Researcher: The target is a protein adenylyltransferase: MHPVIREKIPEIGRIAARHRVKRLGVFGSATGDRFDPASSDIDFVVEFEPMAPVEHARAYFGLAEDLARAFGREVDLVELSAVRNPFFRRSVEETCRDIYAVA

The starting nanobody is: QVQLVESGGGLVQAGGSLRLSCAASGFTDSLQYVAWFRRAPGKEREFVAAIDLRSDATFYTDSVKGRFTISRDHAKNTVSLQMNSLRPEDTAVYYCATNNLLDGKLYWGQGTRVTVSA

Here is the predicted structure of the unmutated complex.
Amino acid sequence: MHPVIREKIPEIGRIAARHRVKRLGVFGSATGDRFDPASSDIDFVVEFEPMAPVEHARAYFGLAEDLARAFGREVDLVELSAVRNPFFRRSVEETCRDIYAVA
Amino acid sequence: QVQLVESGGGLVQAGGSLRLSCAASGFTDSLQYVAWFRRAPGKEREFVAAIDLRSDATFYTDSVKGRFTISRDHAKNTVSLQMNSLRPEDTAVYYCATNNLLDGKLYWGQGTRVTVSA
Repeated sequence: MHPVIREKIPEIGRIAARHRVKRLGVFGSATGDRFDPASSDIDFVVEFEPMAPVEHARAYFGLAEDLARAFGREVDLVELSAVRNPFFRRSVEETCRDIYAVA
Repeated sequence: QVQLVESGGGLVQAGGSLRLSCAASGFTDSLQYVAWFRRAPGKEREFVAAIDLRSDATFYTDSVKGRFTISRDHAKNTVSLQMNSLRPEDTAVYYCATNNLLDGKLYWGQGTRVTVSA
């Protein structure tokens, strides 16, 4: 995990808790040596606590906006339960590294 | 890839109305939500409203509930925000955003300015 992400884990934890996140991880270039801290997008994967649809939409976009603000760049935010491609879902599950989880 | 273009902003007096539109193009078959955000001068961007494109369920922040209505035109891949009973505190740049389930990415438009004069 790149130091830029590791340094922000406490802030990410506060953001995740604010949006009722059950689990948050990173995948893709953020987990490898090819990550460019100045220009690479950060790929997040999220699982939310159970919530009503109206709360879910607010949480999804609110989390994405707060993460983008924390890193000063656009982010990608994948919710695994919404992914329809099973090969992509498995790839994310196999490569993601957790950065926040509720006990 | 998805491109979003907002339109419909302008100057309006308090109590007036504006209708914003968000036109989506590109790979639009897998979009989940379309949302409107706004950024007032000197403030952070804040959530305004969203529509779930699969169910047509709509969501609003409390300060706009009852005054703003989000809706979509299925045939044109557009989402509109009807803003009624506008107040000076609604003055902001309004952005539309969407998420694409195929690539997991969020897409943002460039924004449209709304100014509400007293």

All structures and binding effects discussed here are predicted, not measured.

What do Asn99Tyr, Leu101Tyr and Gly104Tyr do in the binder's CDR3, numbering each chain sequentially?

Modeller: They give a predicted loss. Originally, Asn99 hydrogen-bonds to target Tyr60, Leu101 rests on target Ala82, and Gly104 pairs backbone to backbone with target Leu77. The variant cannot be placed reliably. The rings may crowd the loop, but their effects cannot be separated.

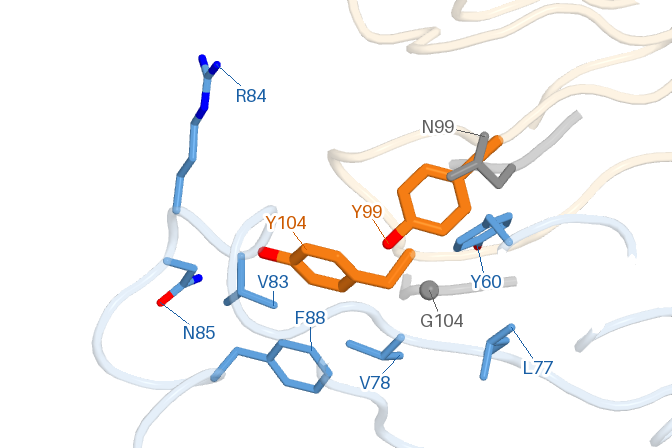
Gly104Tyr and Asn99Tyr near target Tyr60 and Leu77, with old side chains gray, new ones orange and target residues blue. Only one of the repeated predictions is pictured each time, with dashes for its possible hydrogen bonds; the text counts only contacts that most of the models share.

Researcher: What about Thr98Asp, also in CDR3?

Modeller: It comes out behind in the prediction, so the start remains the baseline. Thr98 only grazes target Phe61, and the aspartate variant has no dependable pose. That marginal contact does not explain the loss.

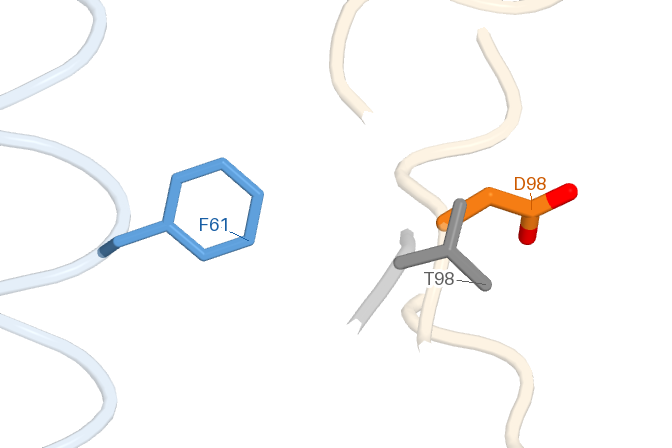
Thr98Asp beside target Phe61.

Researcher: And Phe59Met in CDR2 with Leu102Gln in CDR3?

Modeller: Predicted binding is improved, and this becomes the baseline. Met59 keeps the phenylalanine's packing against target Val54 and Ala57, though not Pro53. Leu102 skimmed target Phe88, while Gln102 also brushes Arg84 and Asn85. Methionine plausibly suits the nonpolar patch and glutamine the more polar edge, but neither edit is isolated.

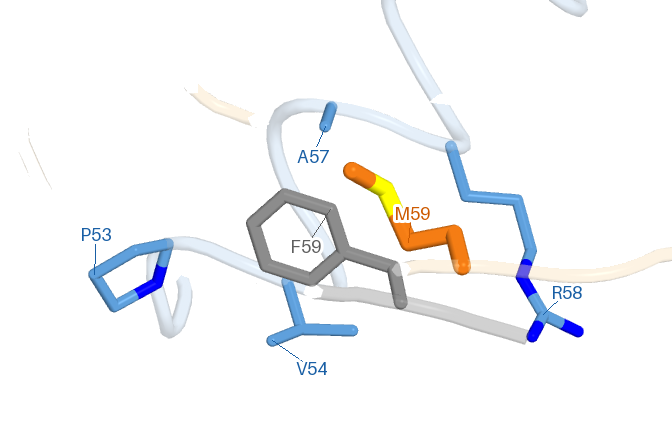
Phe59Met beside target Pro53, Val54 and Ala57.

Researcher: How do Gln32Asn in CDR1 and Lys105Tyr in CDR3 fare?

Modeller: The design underperforms badly in silico. Gln32 hardly meets target His56, whereas Lys105 packs and forms a salt bridge with target Asp76. Removing that positive charge is a plausible cause, but no trustworthy pose emerges, and Gln32Asn may contribute.

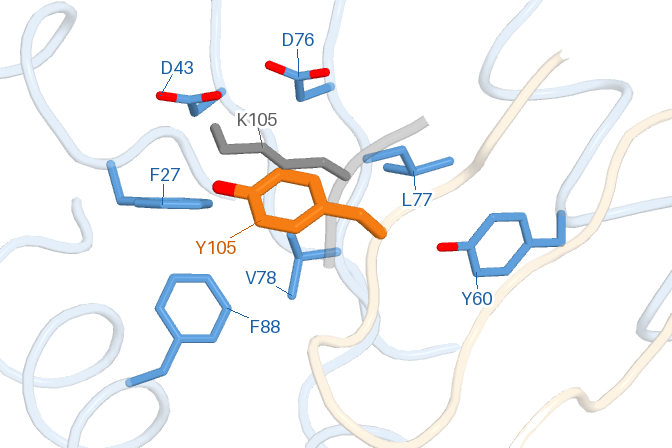
Lys105Tyr near target Asp43 and Asp76.

Researcher: What happens with Met59Phe in CDR2, plus Leu101Pro and Gln102Ile in CDR3?

Modeller: They bring a predicted gain, and all are carried forward. The restored Phe59 regains target Pro53. Pro101 keeps the leucine's contact with target Ala82, adding packing on Tyr60 and a backbone hydrogen bond with Glu79. Ile102 trades the glutamine's glancing contacts for packing on target Ala82. Elsewhere, binder Lys105 gains a salt bridge to target Asp41, and binder Leu106 meets target Ala64. Proline restricts the backbone and may hold the loop in a suitable shape, though the credit belongs to the set.

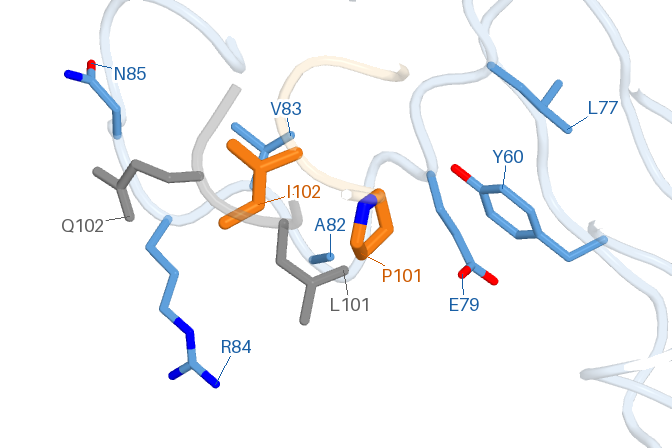
Leu101Pro and Gln102Ile near target Tyr60, Glu79 and Ala82.

Researcher: What about Phe59Tyr in CDR2 with Asn99Ser and Gly104Ser in CDR3?

Modeller: Predicted binding is sharply reduced. In the baseline, Phe59 covers target Pro53, Val54 and Ala57, Asn99 lies against target Tyr60 and Phe61, and Gly104 bonds to the backbone of target Leu77. The variant's placement is uncertain. A hydroxyl may suit the nonpolar patch poorly, or the backbone pairing may need glycine's flexibility.

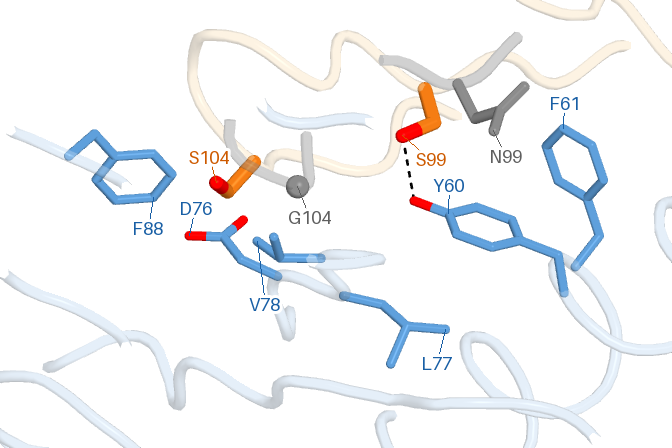
Gly104Ser and Asn99Ser near target Tyr60, Phe61 and Leu77.

Researcher: And Ile102Trp alone, in CDR3?

Modeller: It is far inferior by the score. The isoleucine sat on target Ala82, but the tryptophan lies against Arg84 and Asn85, and the binder shifts. Despite new contacts, including a salt bridge from binder Glu44 to target Arg69, binder Ala97 and Asn99 come off target Phe61, and binder Pro101 leaves target Tyr60. The large ring seems to unseat the loop.

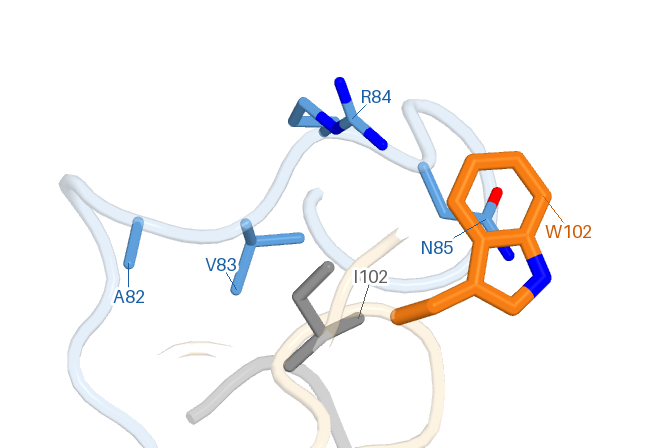
Ile102Trp beside target Ala82, Arg84 and Asn85.

Researcher: What does Gln32Tyr do in CDR1?

Modeller: It causes a large predicted loss. Gln32 lightly touches target His56, Tyr60 and Glu79, while the tyrosine makes no lasting contact. Such faint contacts do not account for the size of the loss.

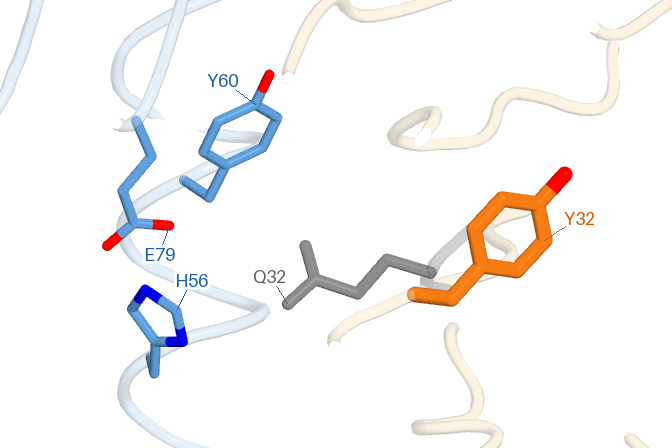
Gln32Tyr near target His56, Tyr60 and Glu79.

Researcher: And Leu106Val in CDR3?

Modeller: That outperforms the baseline in silico and replaces it. Valine gives up the leucine's contact with target Ala64 but stays on Tyr60 and Phe61. The binder's framework also gains contacts: Arg39 forms a salt bridge with target Glu65, Phe47 meets target Val54, and Trp108 meets target Phe61. The shorter hydrophobic side chain may let this face settle closer to the helix.

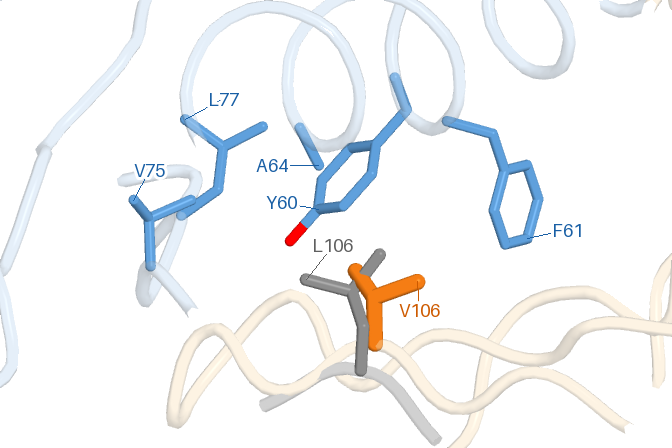
Leu106Val beside target Tyr60, Phe61 and Ala64.

Researcher: How about Asn99Trp with Ile102Asp, both in CDR3?

Modeller: The pair comes out far behind in the prediction. Trp99 contacts target Tyr60 and Phe61, as asparagine did. Asp102 leaves target Ala82 and hydrogen-bonds to the backbone of Arg84 and Asn85. Binder Pro101 loses target Tyr60, and binder Arg39 loses its bridge to target Glu65. The new polar bonds may draw the loop out of place, or the tryptophan may crowd it.

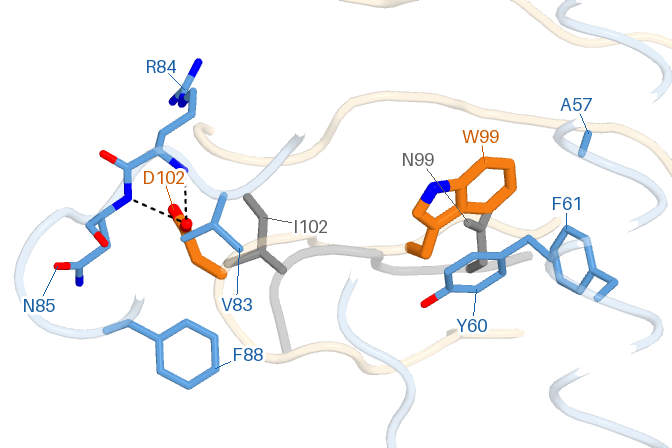
Asn99Trp and Ile102Asp near target Tyr60, Phe61, Arg84 and Asn85.

Researcher: What of Phe59Leu in CDR2 with Thr98Val and Asn99Val in CDR3?

Modeller: The predicted loss is large. Where Phe59 covered target Pro53 and Val54, Leu59 meets Val54, Glu55 and Arg58. The valines keep their predecessors' contacts, yet the binder moves, parting its Phe47 from target Val54 and its Pro101 from target Tyr60. The ring at 59 may help set the orientation, though the valines could also be responsible.

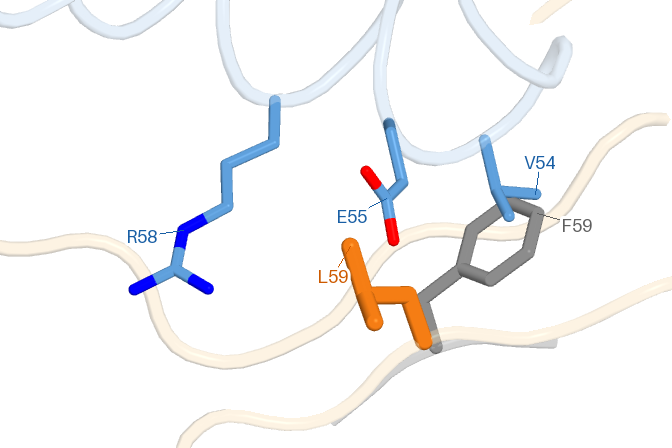
Phe59Leu near target Val54, Glu55 and Arg58, with the old binder laid onto the new pose.

Researcher: What does Tyr33Phe do in CDR1?

Modeller: Predicted binding is reduced. The ring still lies against target His56, Ala57 and Phe61, but the hydrogen bond to His56 disappears with the hydroxyl. Binder Arg39 and Phe47 also lose their links to target Glu65 and Val54, respectively. The hydroxyl appears to help anchor the binder.

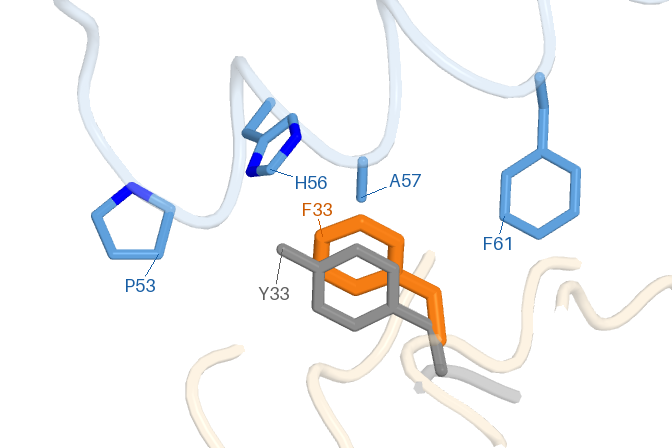
Tyr33Phe beside target His56, Ala57 and Phe61.

Researcher: And Tyr33Gly at the same position?

Modeller: It underperforms heavily in silico. Glycine retains neither the hydrogen bond nor the packing, and binder Pro101 loses target Tyr60, Glu79 and Ala82. Given the milder loss with phenylalanine, the ring itself seems to matter, perhaps also as a support for CDR3.

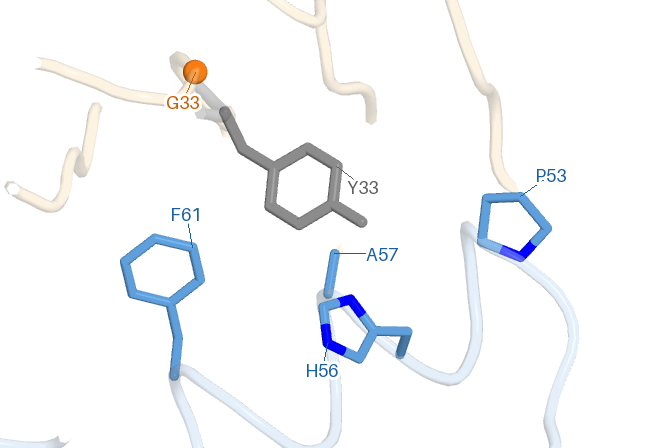
Tyr33Gly beside target His56, Ala57 and Phe61.

Researcher: What if Tyr33Phe comes with Asn99Tyr and Pro101Ser in CDR3?

Modeller: That design is much inferior by the score. It removes the hydroxyl that bonds to target His56, adds bulk beside target Tyr60 and Phe61, and replaces the proline that pairs with target Glu79. Any of these could hurt, and the modelled complex is too uncertain to show new contacts.

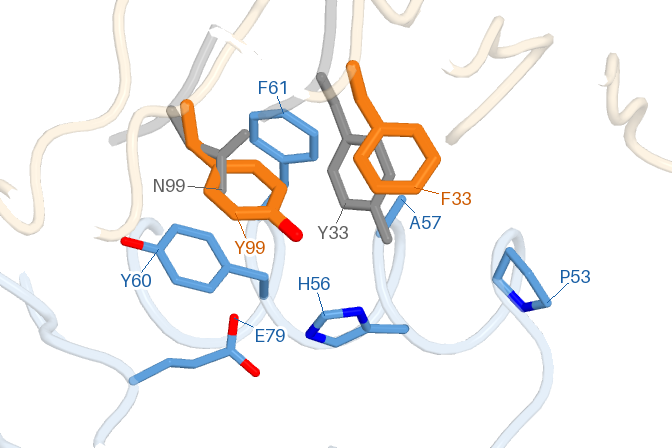
Tyr33Phe and Asn99Tyr near target His56, Tyr60 and Phe61.

Researcher: How do Ala97Met, Asn99Phe and Gly104Val fare in CDR3?

Modeller: Predicted binding is greatly reduced. In the baseline, Ala97 and Asn99 fit against target Phe61, and Gly104 pairs with target Leu77. Each replacement is larger, so crowding is a reasonable guess, but there is no reliable pose to confirm it.

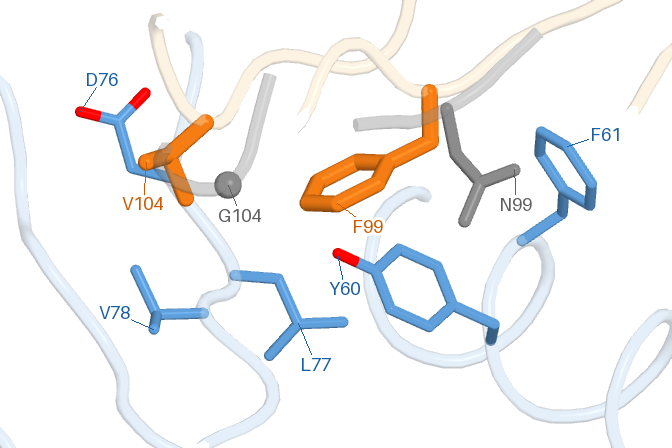
Gly104Val and Asn99Phe near target Tyr60, Phe61 and Leu77, with the variant laid onto the earlier design's pose.

Researcher: And Tyr33Gln in CDR1 with Ala97Val and Asp103Gly in CDR3?

Modeller: They come out behind in the prediction. Gln33 keeps target Phe61 but loses His56 and Ala57. Val97 stays on target Phe61, and position 103 remains peripheral. Binder Pro101 loses target Tyr60 and Glu79, as with Tyr33Gly, which suggests the missing ring contributes.

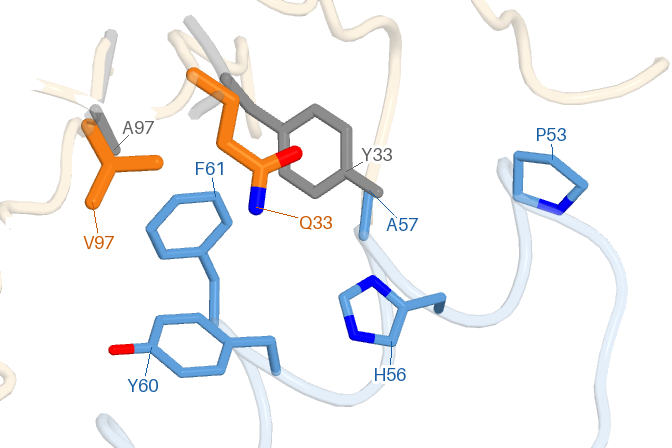
Tyr33Gln and Ala97Val near target His56, Ala57 and Phe61.

Researcher: Which design is best overall?

Modeller: The one carrying Leu101Pro, Leu102Ile and Leu106Val, which comes out far ahead of the start in the prediction: QVQLVESGGGLVQAGGSLRLSCAASGFTDSLQYVAWFRRAPGKEREFVAAIDLRSDATFYTDSVKGRFTISRDHAKNTVSLQMNSLRPEDTAVYYCATNNPIDGKVYWGQGTRVTVSA

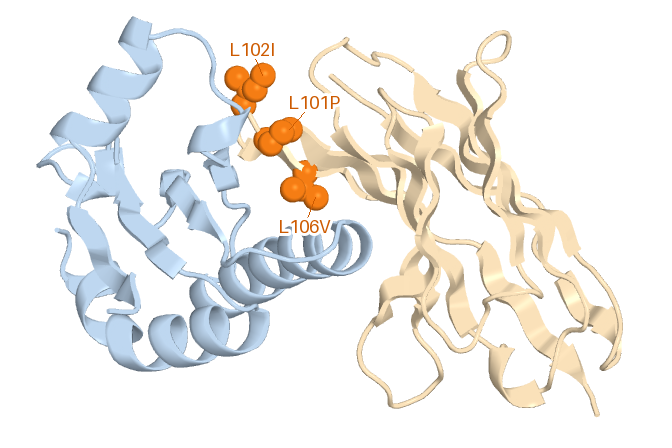
The whole final complex, with the target pale blue, the binder pale orange and side chains that differ from the start as orange spheres.

Researcher: What does this target want from a binder?

Modeller: The predictions favor close packing around target Tyr60 and Phe61, using the binder's compact Ala35, Ala97, Asn99 and Val106 alongside its aromatic Phe37 and Trp108. Single edits support valine over leucine at 106, glutamine over tyrosine at 32, and tyrosine at 33, whose ring packs while its hydroxyl bonds to target His56.

In CDR3, they favor Pro101 and Gly104 pairing with the backbone of target Glu79 and Leu77, Ile102 on target Ala82, and a positive Lys105 facing target Asp41 and Asp76. Binder Phe59 covers target Pro53 and Val54, though methionine also appears there in an improved design. These preferences rest mostly on combined edits. The binder's Arg39 and Arg45, never edited, complement target Glu65.

The predictions argue against stripping the ring or hydroxyl from binder Tyr33 and against tryptophan at 102. Less certainly, they disfavor enlarging 99 or 104 and removing the charge at 105.